Scientist: The site I want to bind mixes acidic and basic side chains with prolines and a glycine. A binder must satisfy the charges without setting like against like, and still find something to pack on. The target is the N-terminal domain of a bacterial TnsA endonuclease, and the binder is a nanobody. Each chain is numbered straight through from its first residue, not by an antibody scheme.
Target sequence: MALNAQGYFNCLKSYLNTNHYGEPQVSGSEVVLKEKIFGQIGSKPIEYKVSLQTTGETLVIKLDTKKNGSSLPLFHFLDDTAKPWSKRCDFVVFNLRKNKLHVYCLEFKSESIPHDVPDQLKASVDWLKALHATINAYTTKRSAIHATKYVLSNHPEPTPYLDADGKYLQRDHTIRHYRYADLNGMALADLDNSNIEVIR
Starting nanobody: EVQLVESGGGLVQAGGSLRLFCAASGFTVSSYDIAWLRQAPGKRREWVALIDSKGRIYYADSVKDRFTISRDNAKNTVSLQMNSLKPEDTAIYFCARYRRSAMDLWGQGTQVTVSS

Colleague: Everything I can tell you about structures and outcomes comes from computation, not measurement. At the start, the binder's Asp33 and Asp52 both lie near the target's Glu157, like charge facing like. Asp33 also forms a salt bridge with the target's Arg179.

Scientist: The first step pairs two substitutions, Asp33 to Tyr in CDR1 and Tyr98 to Ser in CDR3. Would you expect them to loosen this binder's hold on the target?

Colleague: Yes, the predicted hold loosens greatly, so the start remains the incumbent. Tyr98 packs against the target's Pro158, Thr159, Gly166 and Arg179, while Asp33 has its salt bridge. Neither new side chain is placed reliably. Serine is probably too small to replace the tyrosine's packing, but the two changes can't be separated.

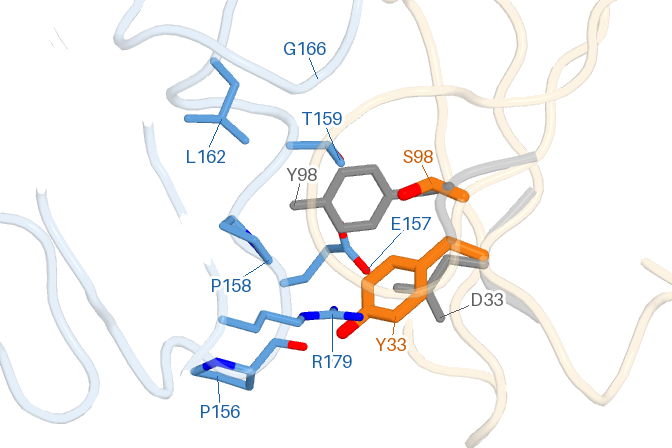
Close-up of Asp33 to Tyr and Tyr98 to Ser, laid onto the earlier design's pose, with old side chains gray, new ones orange and target residues, including Glu157, Thr159 and Arg179, blue. Here and below, any dashes link polar atoms that lie close in one sampled model; the text follows the consensus of the predictions, so the two can differ.

Scientist: Next, Asp52 to Ala in CDR2 with Tyr98 to Trp. I'd welcome your opinion on whether this pair pushes the binder's affinity up or down.

Colleague: Up, by prediction, and both substitutions carry forward into a new incumbent. Ala52 packs on Glu157 where an aspartate had faced it. Trp98 keeps the tyrosine's contacts, adds the target's Leu162 and His177, and its side chain hydrogen-bonds to the backbone of Gly166. Leu50 and Tyr58 now reach Pro160, though Asp33 loses its salt bridge. Less like charge and a larger aromatic ring plausibly both help; their shares are unknown.

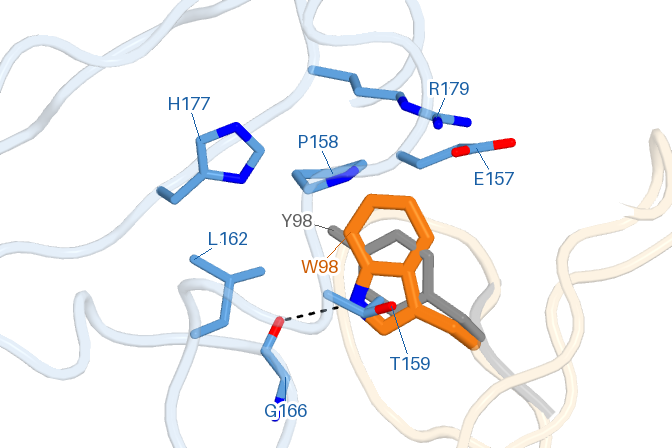
Close-up of Tyr98 to Trp, with target residues including Pro158, Leu162, Gly166 and His177.

Scientist: Would you kindly tell me whether Trp98 to Thr, together with Ala102 to Glu, is a gain or a loss for binding, in your view?

Colleague: Seemingly a loss, and a large one in the predictions; the incumbent stands. Trp98 has the broad contacts just described, and its CDR3 neighbour Ala102 packs on the target's Lys167. Neither replacement gets a dependable placement. Threonine likely can't cover the tryptophan's area, though the glutamate may share the blame.

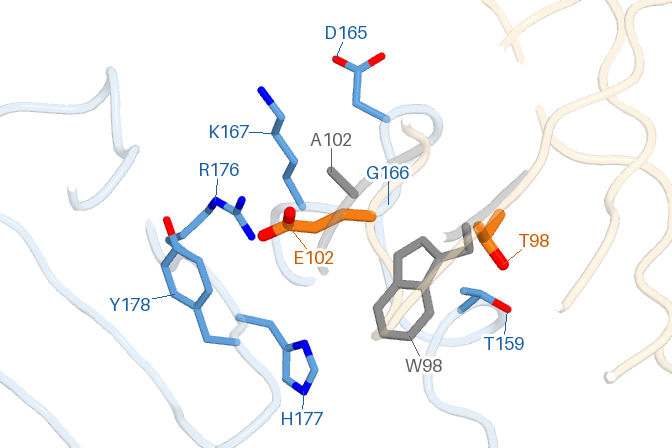
Close-up of Trp98 to Thr and Ala102 to Glu, laid onto the earlier design's pose, with target residues including Gly166, Lys167 and His177.

Scientist: Is Arg56 to His in CDR2, combined with Met103 to Pro in CDR3, tolerated without loss of affinity?

Colleague: No, much affinity is lost in the prediction, and the incumbent is unchanged. Arg56 packs on Glu157. Met103 packs on the target's Asp165 and bonds to it backbone to backbone. The model can't settle either new residue. Proline lacks a backbone N–H and may disturb that pairing, but the histidine changed too.

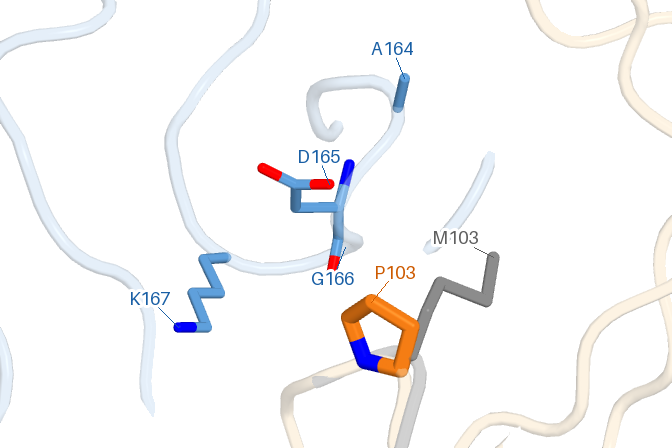
Close-up of Met103 to Pro, laid onto the earlier design's pose, with target residues Ala164, Asp165, Gly166 and Lys167.

Scientist: For my report I need a short answer, if you would be so kind: what is the expected effect of Asp33 to Glu plus Ser101 to Ala on binding?

Colleague: Expected to diminish it severely, so the incumbent holds. Asp33 now has only a slight contact with Thr159. Ser101, in CDR3, does far more: its backbone hydrogen-bonds to the target's Arg176 and Asp182, and its side chain to Asp182 and the backbone of Arg179. It also packs on Tyr178 and Asp182. The variant's contacts are too uncertain to read. Alanine has no hydroxyl, a likely part of the cost, though Glu33 can't be excluded.

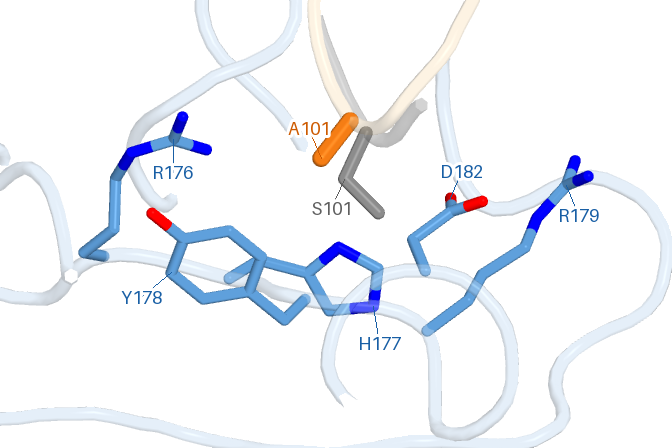
Close-up of Ser101 to Ala, with target residues including Arg176, Tyr178, Arg179 and Asp182.

Scientist: Would you expect Tyr58 to Lys in CDR2, with Arg100 to Glu in CDR3, to loosen the hold?

Colleague: Yes, it loosens a great deal in the model, and the incumbent stays. Tyr58 hydrogen-bonds to Glu157 and packs on it and Pro160; Arg100 just grazes Asp182. Neither new side chain finds a trustworthy position. Glutamate near Asp182 would put like charges together, one possible reason, but the lysine also costs an aromatic ring.

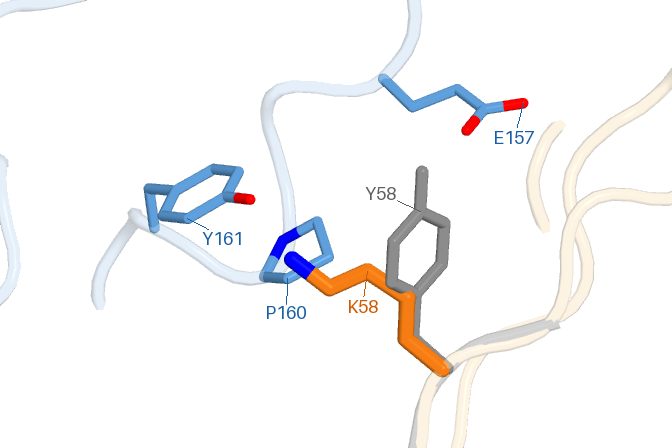
Close-up of Tyr58 to Lys, laid onto the earlier design's pose, with target residues Glu157, Pro160 and Tyr161.

Scientist: Your opinion, please, on Tyr58 to Phe with Ser101 to Ala: does affinity go up or down?

Colleague: Down, the prediction says, clearly but less drastically than in the previous step. The incumbent remains. Phe58 still packs on Glu157 and Pro160 without the hydrogen bond. Ala101 keeps its backbone bond to Arg176 and its packing on Tyr178, but loses every contact with Asp182 and the bond to Arg179's backbone. Leu50 leaves Pro160, and a new hydrogen bond from the binder's Arg44 to the target's His173 doesn't make up for it. Two missing hydroxyls probably explain much of this, in unknown proportions.

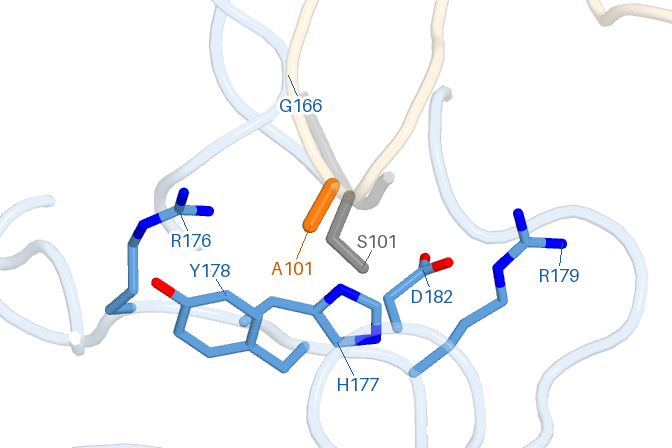
Close-up of Ser101 to Ala, with target residues including Arg176, Tyr178, Arg179 and Asp182.

Scientist: Is Leu50 to Trp in CDR2, alongside Trp98 to Asp, a gain or a loss, as you see it?

Colleague: Seemingly a loss, again a large predicted one, leaving the incumbent in place. Leu50 packs on Pro160, and Trp98 spans Pro158 to Arg179. No firm contacts emerge for either replacement. Aspartate is small and charged, so it probably can't do the tryptophan's packing; what Trp50 contributes is hidden.

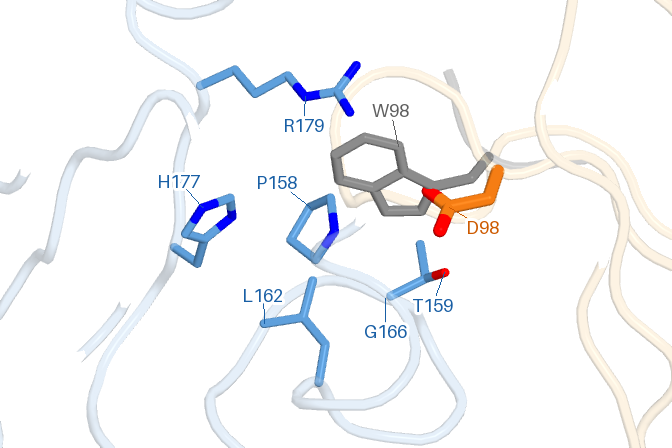
Close-up of Trp98 to Asp, laid onto the earlier design's pose, with target residues including Pro158, Leu162, His177 and Arg179.

Scientist: Then take one substitution alone, Trp98 to Glu. Is it tolerated without loss of affinity?

Colleague: No, the predicted affinity falls sharply, and the incumbent keeps tryptophan. With nothing else altered, the loss belongs to this position. Glutamate's charge might have suited nearby Arg179, yet the model finds no reliable place for it. Losing the aromatic surface seems to matter more.

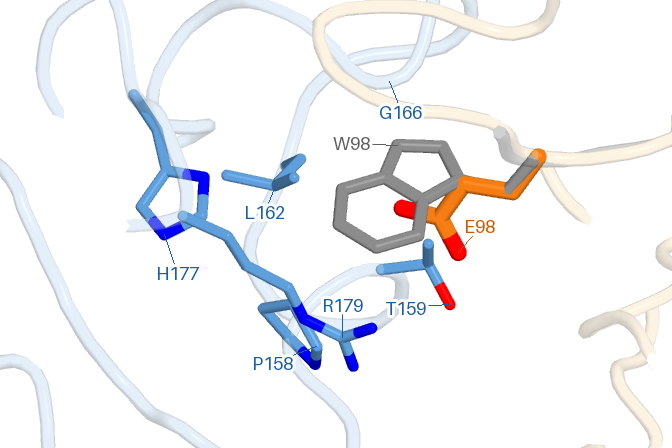
Close-up of Trp98 to Glu, laid onto the earlier design's pose, with target residues including Pro158, Leu162, His177 and Arg179.

Scientist: In short, what is the expected effect of Met103 to Arg on binding?

Colleague: Expected to enhance it, so Arg103 joins Ala52 and Trp98 in a new incumbent. Arg103 keeps the backbone pairing with Asp165 and the packing on it. Elsewhere, Asp33 gains a hydrogen bond to Thr159 and packs on it. A positive side chain beside an aspartate is a plausible benefit, though no salt bridge appears.

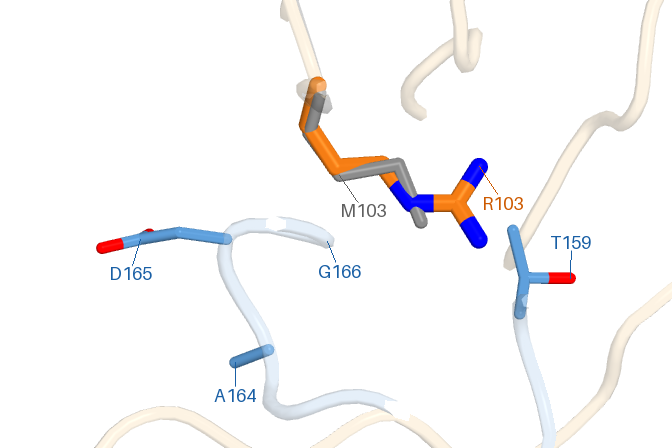
Close-up of Met103 to Arg, with target residues Thr159, Ala164, Asp165 and Gly166.

Scientist: Would you expect Ala102 to Tyr, by itself, to loosen the binder's hold?

Colleague: Yes, markedly, according to the model; the incumbent stays with alanine. Ala102 packs on Lys167, and the tyrosine can't be placed with any assurance. It is much larger, so crowding is a reasonable guess, though the contacts don't show it.

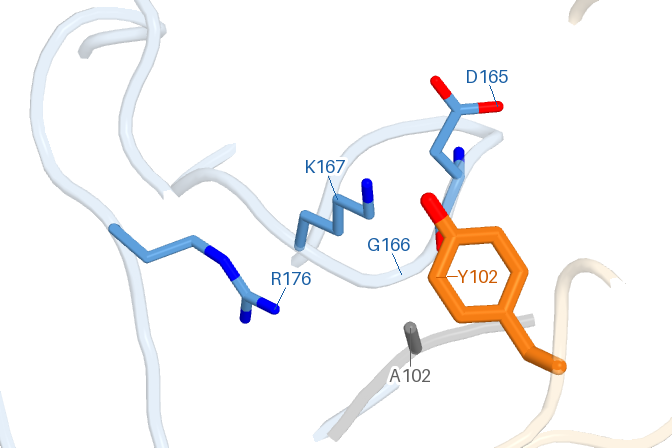
Close-up of Ala102 to Tyr, laid onto the earlier design's pose, with target residues Asp165, Gly166, Lys167 and Arg176.

Scientist: And Ala52 to Asp with Ala102 to Gln: affinity up or down, in your opinion?

Colleague: Down, and far down in the prediction, so the incumbent is kept. Ala52 packs on Glu157 and Ala102 on Lys167; their replacements have no dependable contacts. Asp52 would bring back the like charge near Glu157, a probable handicap, but Gln102 arrives with it.

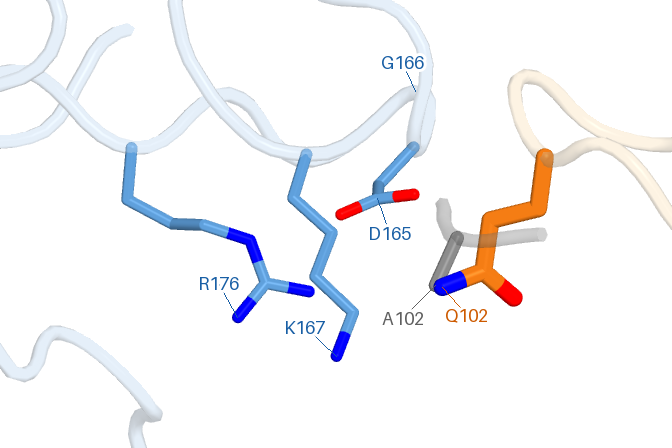
Close-up of Ala102 to Gln, with target residues Asp165, Gly166, Lys167 and Arg176.

Scientist: Is the pair Ser101 to Thr and Arg103 to Tyr a gain or a loss for binding?

Colleague: Seemingly a loss, with a large predicted drop; the incumbent stands. Ser101 holds its hydrogen bonds to Arg176, Arg179 and Asp182, and Arg103 its pairing with Asp165. Both new residues are left unresolved. Threonine keeps a hydroxyl and tyrosine gives up a positive charge, but the contacts don't explain so big a fall.

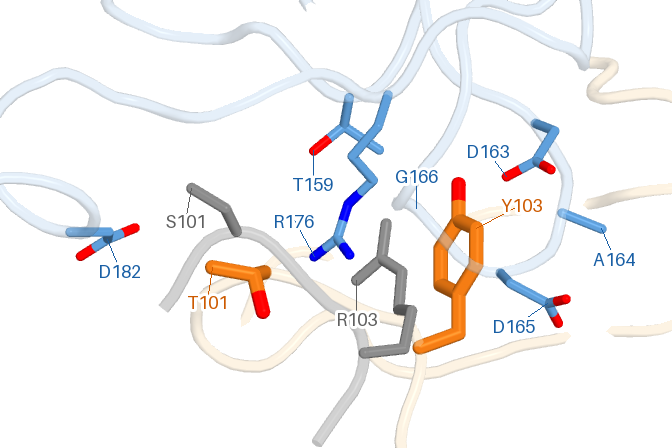
Close-up of Ser101 to Thr and Arg103 to Tyr, with target residues including Thr159, Asp165, Arg176 and Asp182.

Scientist: Are Tyr58 to Val and Ser101 to Gly tolerated together?

Colleague: No, the predicted loss of affinity is large, and the incumbent is retained. Tyr58 has its bond to Glu157 and packing on Pro160; Ser101 has its bonds around Asp182. No clear contacts replace them. Both substitutions remove a hydroxyl, which probably hurts, but neither can be blamed alone.

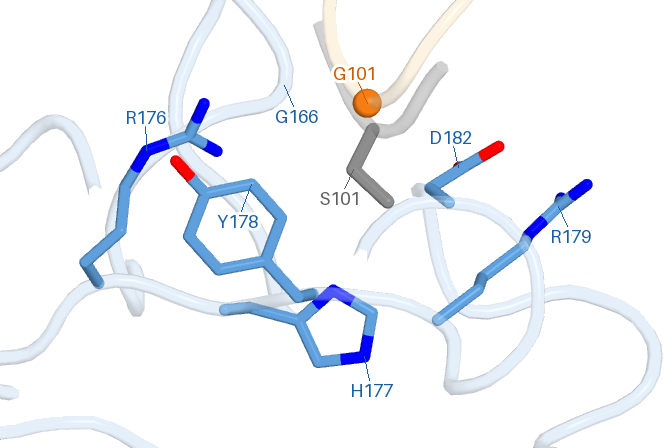
Close-up of Ser101 to Gly, with target residues including Arg176, Tyr178, Arg179 and Asp182.

Scientist: What, briefly, is the expected effect of Tyr58 to Met on its own?

Colleague: Expected to diminish binding strongly, so Tyr58 remains in the incumbent. Met58 still packs on Glu157 and Pro160 but drops the hydrogen bond. Asp33 loses Thr159, and Leu50 loses Pro160. Trp47 packing on Thr159 and Arg103 hydrogen-bonding to it don't compensate. Methionine has neither hydroxyl nor ring, the likeliest reason.

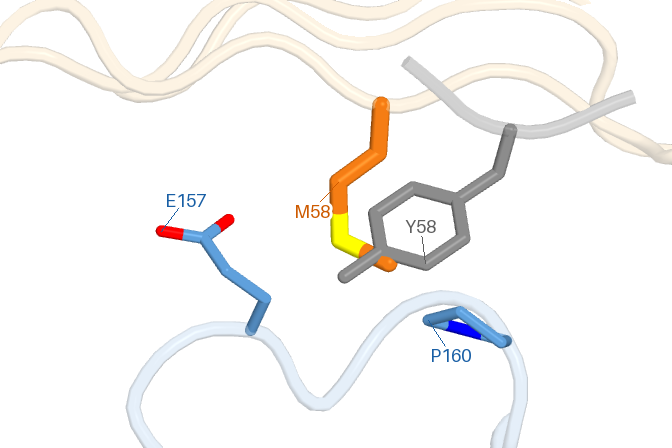
Close-up of Tyr58 to Met, with target residues Glu157 and Pro160.

Scientist: Would Arg56 to His with Trp98 to Tyr loosen the hold, do you expect?

Colleague: Yes, the prediction is a much looser hold, and the incumbent is unchanged. Arg56 packs on Glu157, and Trp98 has its wide packing and its bond to Gly166's backbone. Neither newcomer is positioned reliably. Tyrosine is smaller than tryptophan and probably covers less, though His56 may contribute.

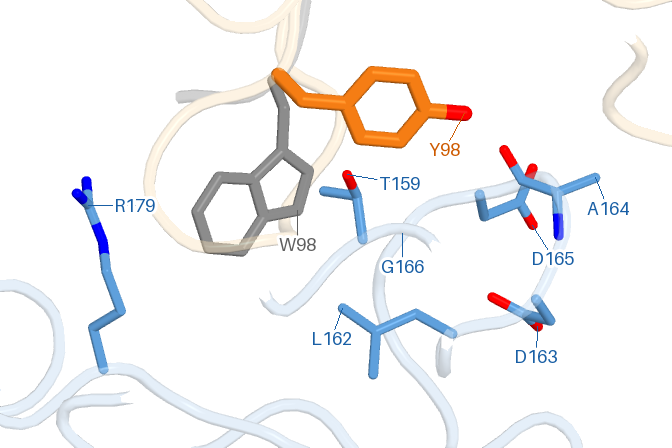
Close-up of Trp98 to Tyr, laid onto the earlier design's pose, with target residues including Thr159, Leu162, Gly166 and Arg179.

Scientist: So which design comes out on top?

Colleague: The one with Asp52 to Ala, Tyr98 to Trp and Met103 to Arg, predicted to bind far better than the start. Whether it really binds is unknown.
Best design: EVQLVESGGGLVQAGGSLRLFCAASGFTVSSYDIAWLRQAPGKRREWVALIASKGRIYYADSVKDRFTISRDNAKNTVSLQMNSLKPEDTAIYFCARWRRSARDLWGQGTQVTVSS

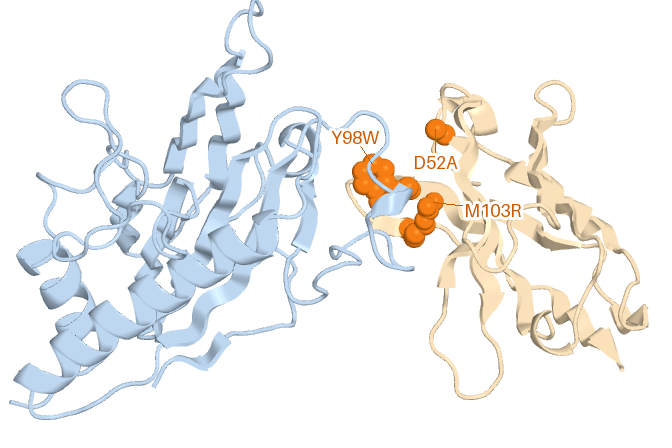
The whole final complex, target pale blue and binder pale orange, with the side chains that differ from the start as orange spheres.

Scientist: What does this target want from a binder, then?

Colleague: The predictions favor a large aromatic at 98, ideally tryptophan, over Pro158, Thr159, Leu162 and Gly166; glutamate alone fails there. At 58 they favor tyrosine, which offers Glu157 a hydrogen bond and Pro160 a surface; methionine alone fails. Position 101 seems to want serine, small and hydrogen-bonding, near Arg179 and Asp182, but its replacements were always tested in pairs. Position 102, by Lys167, should stay small: tyrosine alone does badly, and glutamate and glutamine fare no better in pairs. At 103, arginine beats methionine beside Asp165, while proline and tyrosine appear only in losing pairs. Near Glu157, avoiding extra negative charge at 52 looks wise, though alanine was never tested there alone. Keep Asp33 and Arg56 too, with less certainty, since their substitutions always came with others.